Engineer: The target is a recombinase family protein from Bacteroidales: MKGAIYSRVSTEQQDYSKQTNELKDYAKRNGIEVVYVFEEKESGFNNNRPEFEKLRKLTKQDIDIILVWEISRISRRAIYLQQQVQEFTDKGICIYAKKDGFSYHK

The starting binder is a nanobody, numbered sequentially along its chain: EVQLVESGGGLVQAGESLRLSCAASGSISDALIVGWYRQPPGKQREGVAAILSNGLPFYAESVKGRFAISKANAKNTVYLQMNSLRPEDTAVYYCKVEKDGRDYWGQGTQVTVSS

Analyst: All structures and changes in binding discussed here are computed predictions, unconfirmed by measurement.

Engineer: Does D30I in the binder strengthen or weaken the complex?

Analyst: Neither, by prediction. D30, in the CDR1 loop, only grazes target A78, and isoleucine finds no lasting contact, so the greasier side chain seems to have nothing to bury against. The starting sequence remains the working design.

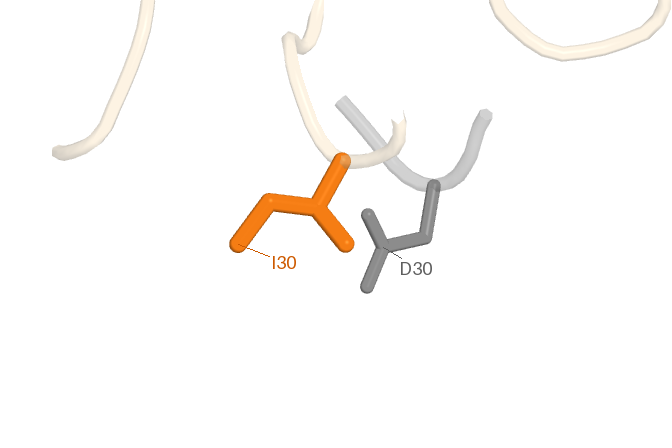
Close-up of D30I, with the old side chain gray and the new one orange; target residues, blue in close-ups, are too distant to appear here. The close-ups each come from a single predicted structure, whose polar contacts are dashed; some don't hold up in repeat predictions, and the text doesn't count them.

Engineer: Sort L32F into a bin: stronger binder, weaker binder, or no change.

Analyst: A much weaker binder, as modelled. L32 in CDR1 nestles against target R76, R77, A78 and L81, whereas the phenylalanine variant cannot be placed reliably on the target. The rigid ring may be too bulky for that space. Leucine stays.

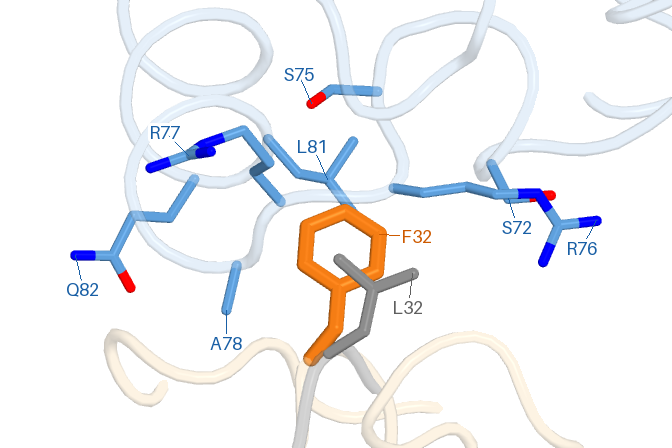
L32F laid onto the earlier design's pose, near target R76, R77, A78 and L81.

Engineer: True or false: D30S strengthens binding.

Analyst: False; predicted binding is essentially unchanged. Aspartate's glancing contact with target A78 goes, and serine makes no steady replacement. With hydrophobic and small polar substitutes both neutral, this position looks peripheral. D30 is kept.

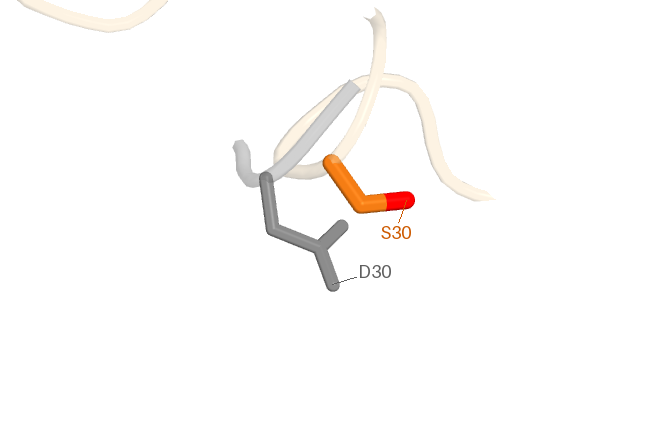
Close-up of D30S, with no target residue near enough to draw.

Engineer: Quick check on I33Q: gain, loss, or wash?

Analyst: A large predicted gain. Isoleucine at this CDR1 position only brushes target I71 and Y104, while glutamine hydrogen-bonds to Y104. Its longer reach and polar tip probably suit the tyrosine better.

Elsewhere, binder G47 gains a backbone-to-backbone hydrogen bond with target G101, and binder S53 bonds to the backbone of target A78. Binder D103 also comes near the like charge of target D100, apparently at a tolerable cost. I33Q enters the working design.

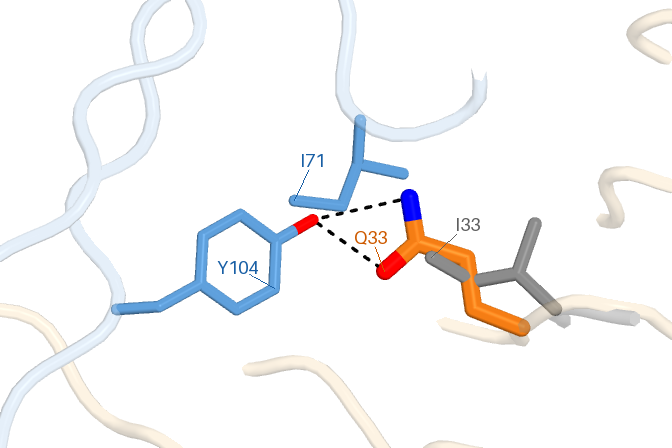
Close-up of I33Q with target I71 and Y104.

Engineer: Which better describes the L52D variant: stronger than the working design, or weaker?

Analyst: Far weaker, in the prediction. L52 in CDR2 rests against target Q82 and V85, and with aspartate no dependable binding arrangement emerges. Burying a charge beside valine is likely costly, as is losing leucine's nonpolar surface. The mutation is dropped.

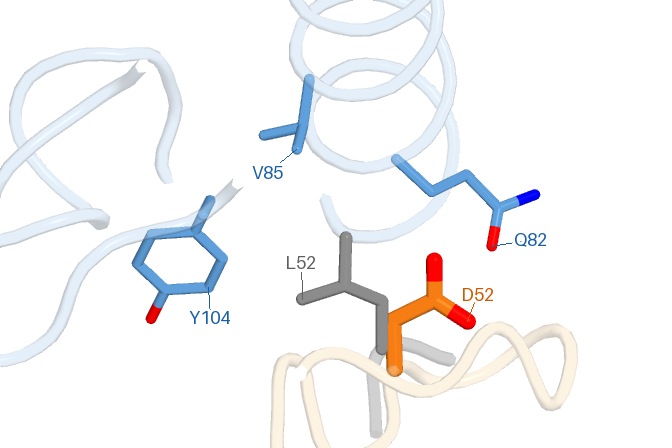
L52D laid onto the earlier design's pose, with target Q82, V85 and Y104.

Engineer: Does F58L strengthen or weaken the complex?

Analyst: It is predicted to weaken it greatly. F58 in CDR2 lies against target V85, F102, Y104 and H105, a patch rich in rings. The leucine variant has no convincing fit, which suggests that hydrophobicity alone cannot replace a broad aromatic face. F58 stays.

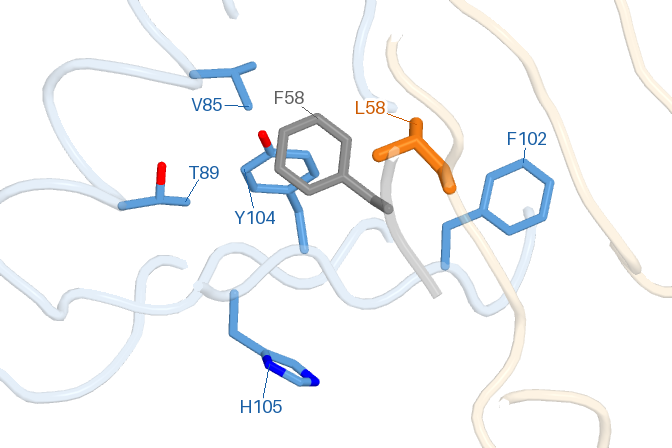
Close-up of F58L with target V85, T89, F102, Y104 and H105.

Engineer: Where does L32T+Y59S belong: stronger binder, weaker binder, or no change?

Analyst: A much weaker binder, by computation. Threonine keeps leucine's contacts with target R76 and A78 and adds R77, but loses S72 and L81. In CDR2, Y59 has a backbone hydrogen bond to target H105, whereas serine merely skims target F102.

Binder G47 also loses its bond to target G101, and the hydrogen bonds around target Q82 rearrange. Either mutation could be responsible, and neither is carried forward.

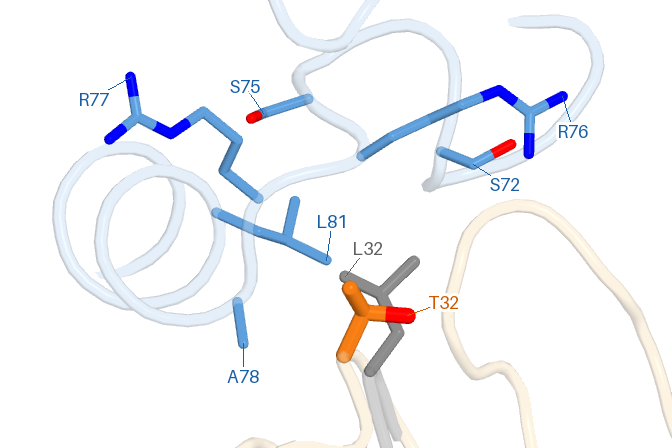
Close-up of L32T with target S72, R76, R77, A78 and L81.

Engineer: True or false: L52A strengthens binding.

Analyst: False; modelled binding gets much weaker. Alanine trims away the side chain that meets target Q82 and V85, leaving no trustworthy pose. Since alanine carries no charge, lost hydrophobic bulk could explain both this result and the aspartate one. L52 is retained.

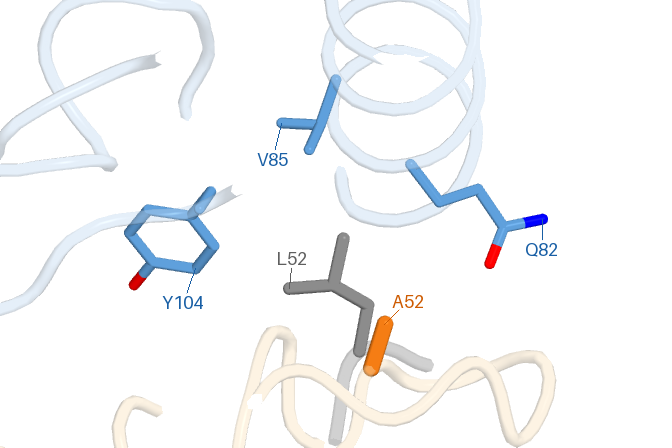
L52A laid onto the earlier design's pose, beside target Q82, V85 and Y104.

Engineer: Now G101S in the binder: gain, loss, or wash?

Analyst: A predicted wash. Glycine and serine at this CDR3 position both make only passing contact with target R76, so the added hydroxyl appears to find no useful partner. The working design keeps glycine.

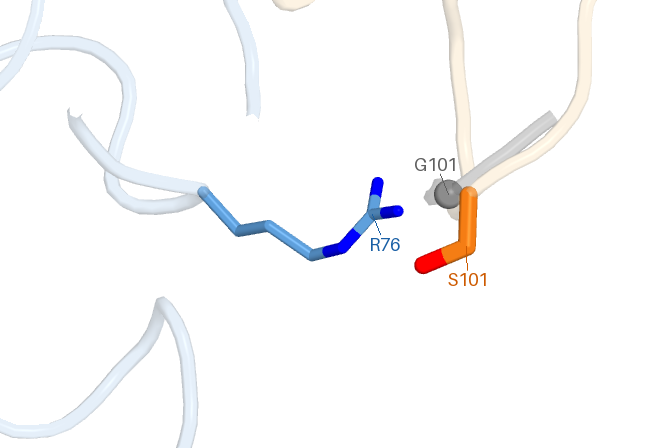
Close-up of binder G101S with target R76.

Engineer: Is Q33M+A50F a stronger binder than the working design, or a weaker one?

Analyst: A far weaker one is expected. In the working design, Q33 hydrogen-bonds to target Y104, and A50 in CDR2 sits against target F102. The variant cannot be positioned with confidence. Methionine lacks glutamine's amide, and phenylalanine may overfill alanine's space, but this trial cannot separate those effects. Both are discarded.

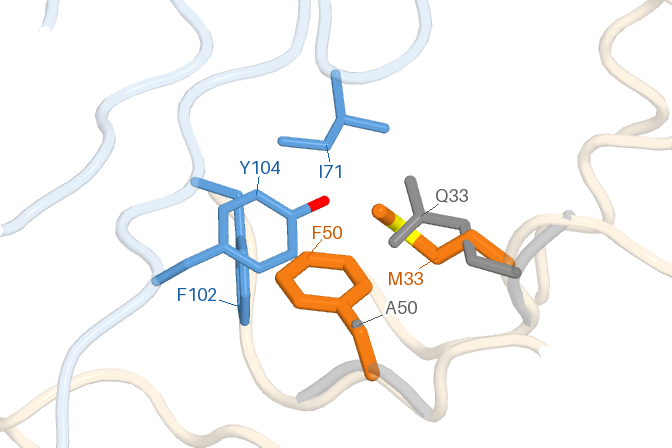
Q33M+A50F laid onto the earlier design's pose, with target I71, F102 and Y104.

Engineer: Does F58N strengthen the complex or weaken it?

Analyst: It weakens the modelled complex sharply. Asparagine still meets target F102 and Y104 and adds a hydrogen bond to the backbone of target S103, but gives up V85 and H105.

Binder S53 loses its bonds to target A78 and Q82, and binder G47 switches its backbone partner from target G101 to D100. The new polar contact seemingly cannot repay the loss of the ring, so F58 remains.

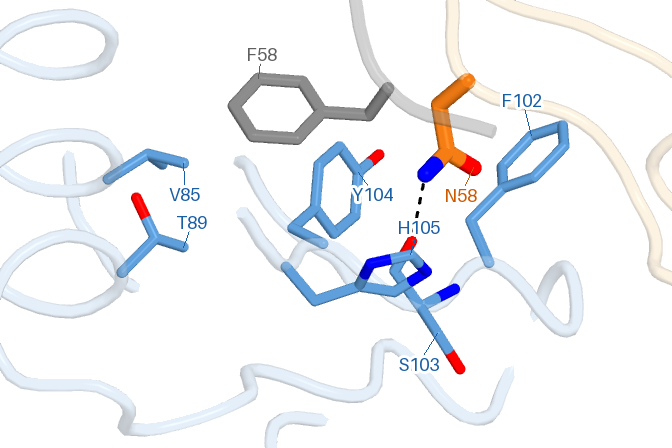
Close-up of F58N with target V85, F102, S103, Y104 and H105.

Engineer: Sort F58M+E98V: stronger binder, weaker binder, or no change.

Analyst: A much weaker binder, by prediction, with no reliable bound arrangement. Methionine replaces the ring lying against target V85, F102, Y104 and H105, while valine removes a CDR3 negative charge close to target E70.

Relieving that repulsion could help in principle, but E98V is never tested alone. The result fits the other losses of the ring at position 58 without proving that cause. Neither mutation is kept.

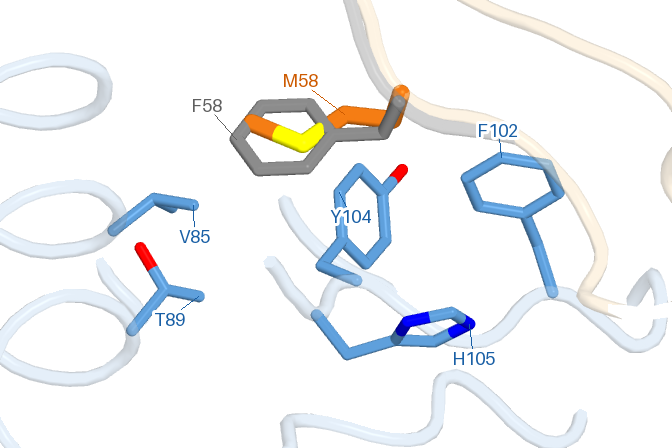
F58M laid onto the earlier design's pose, with target V85, F102, Y104 and H105.

Engineer: True or false: S53G strengthens binding.

Analyst: True, predicted binding improves. S53 in CDR2 hydrogen-bonds to target Q82 and the backbone of A78, and glycine hardly reaches either. Binder N54 also stops packing against Q82.

However, neighboring L52 gains contacts with target I71, L81 and Y104. Glycine's small size and flexibility may let the loop settle so that this packing outweighs the lost bonds. S53G joins I33Q in the working design.

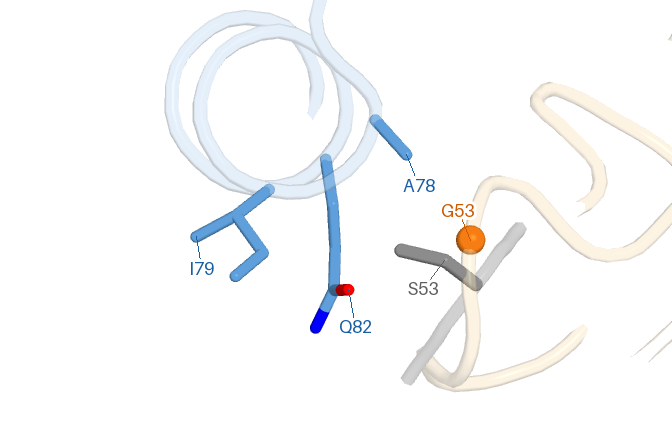
Close-up of S53G with target A78, I79 and Q82.

Engineer: Quick check on R102V: gain, loss, or wash?

Analyst: A computed loss. Neither arginine nor valine at this CDR3 position holds a steady contact with the target, so direct contacts do not explain it. An indirect shift is possible: binder G47 and E98 lose their hydrogen bonds to target G101 and S72, respectively, and binder L52 leaves target I71. R102 stays.

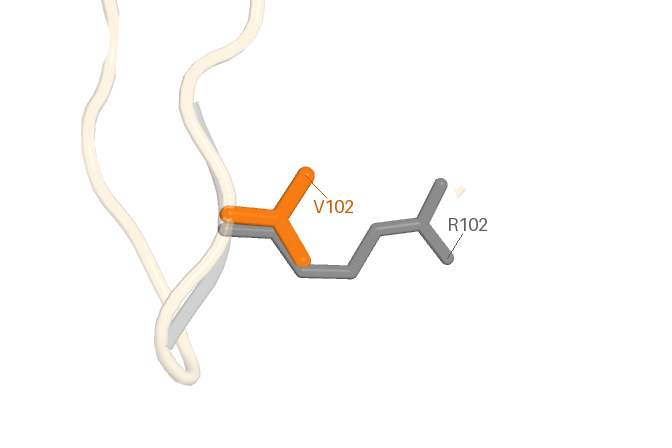
Close-up of R102V, with no target residue near enough to draw.

Engineer: Which describes L52I+F58W: stronger than the working design, or weaker?

Analyst: Stronger, as predicted. Isoleucine keeps leucine's contacts with target L81, V85 and Y104, trading I71 for Q82. Tryptophan retains phenylalanine's contacts with target V85, F102, Y104 and H105, extends to Q82, Q86 and T89, and hydrogen-bonds to Q82.

Meanwhile, binder N54 and E98 lose hydrogen bonds to target Q82 and S72, respectively, and binder K96 approaches the like charge of target K99. The larger ring's coverage of the helix is a plausible benefit, but neither mutation can be credited alone. Both are carried forward.

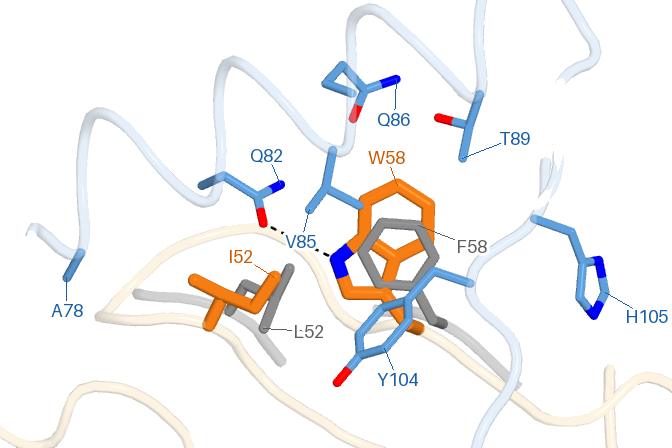
Close-up of L52I+F58W with target Q82, V85, Q86, T89, Y104 and H105.

Engineer: Does G101A in the binder strengthen or weaken the complex?

Analyst: It does neither in the prediction. Alanine, like glycine and serine, only brushes target R76, suggesting that small side chains here contribute little. Glycine remains.

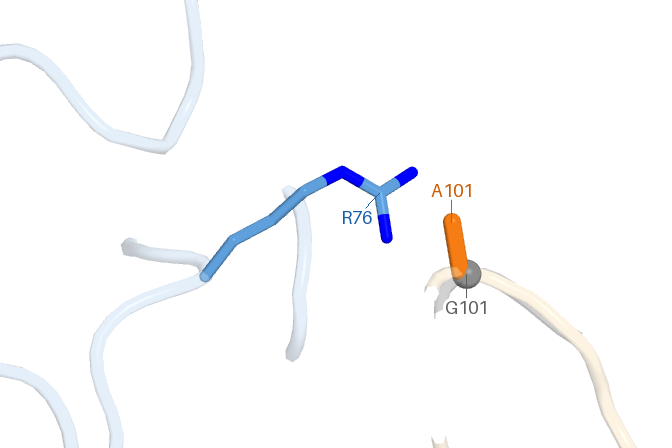
Close-up of binder G101A with target R76.

Engineer: Which design comes out best overall?

Analyst: The one carrying I33Q+L52I+S53G+F58W. Its interface is confidently modelled, and it is predicted to bind far better than the start.

Its sequence is: EVQLVESGGGLVQAGESLRLSCAASGSISDALQVGWYRQPPGKQREGVAAIIGNGLPWYAESVKGRFAISKANAKNTVYLQMNSLRPEDTAVYYCKVEKDGRDYWGQGTQVTVSS

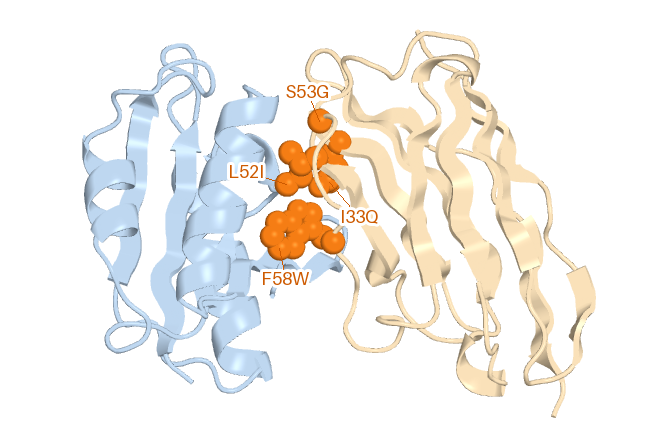
The whole final complex, with the target pale blue, the binder pale orange and side chains that differ from the start as orange spheres.

Engineer: What does this target want from a binder?

Analyst: The predictions favor hydrophobic coverage of the target helix around L81, Q82 and V85 and the strand bearing F102 and Y104. That means a large aromatic at binder position 58 and a bulky aliphatic at 52, best as tryptophan paired with isoleucine, with glycine at 53. In CDR1 they favor leucine at 32, against target A78 and L81, and glutamine at 33, bonding to target Y104.

Around that core, binder A50 meets target F102, and binder G47 and Y59 make backbone hydrogen bonds to target G101 and H105. Salt bridges join binder K96 to target D100 and binder D103 to target K99. No trial isolates the value of these supporting contacts.

The predictions argue against losing the ring at binder position 58, putting alanine or aspartate at 52, enlarging 32 to phenylalanine, or swapping R102 for valine. The substitutions tried at binder positions 30 and 101 make little predicted difference.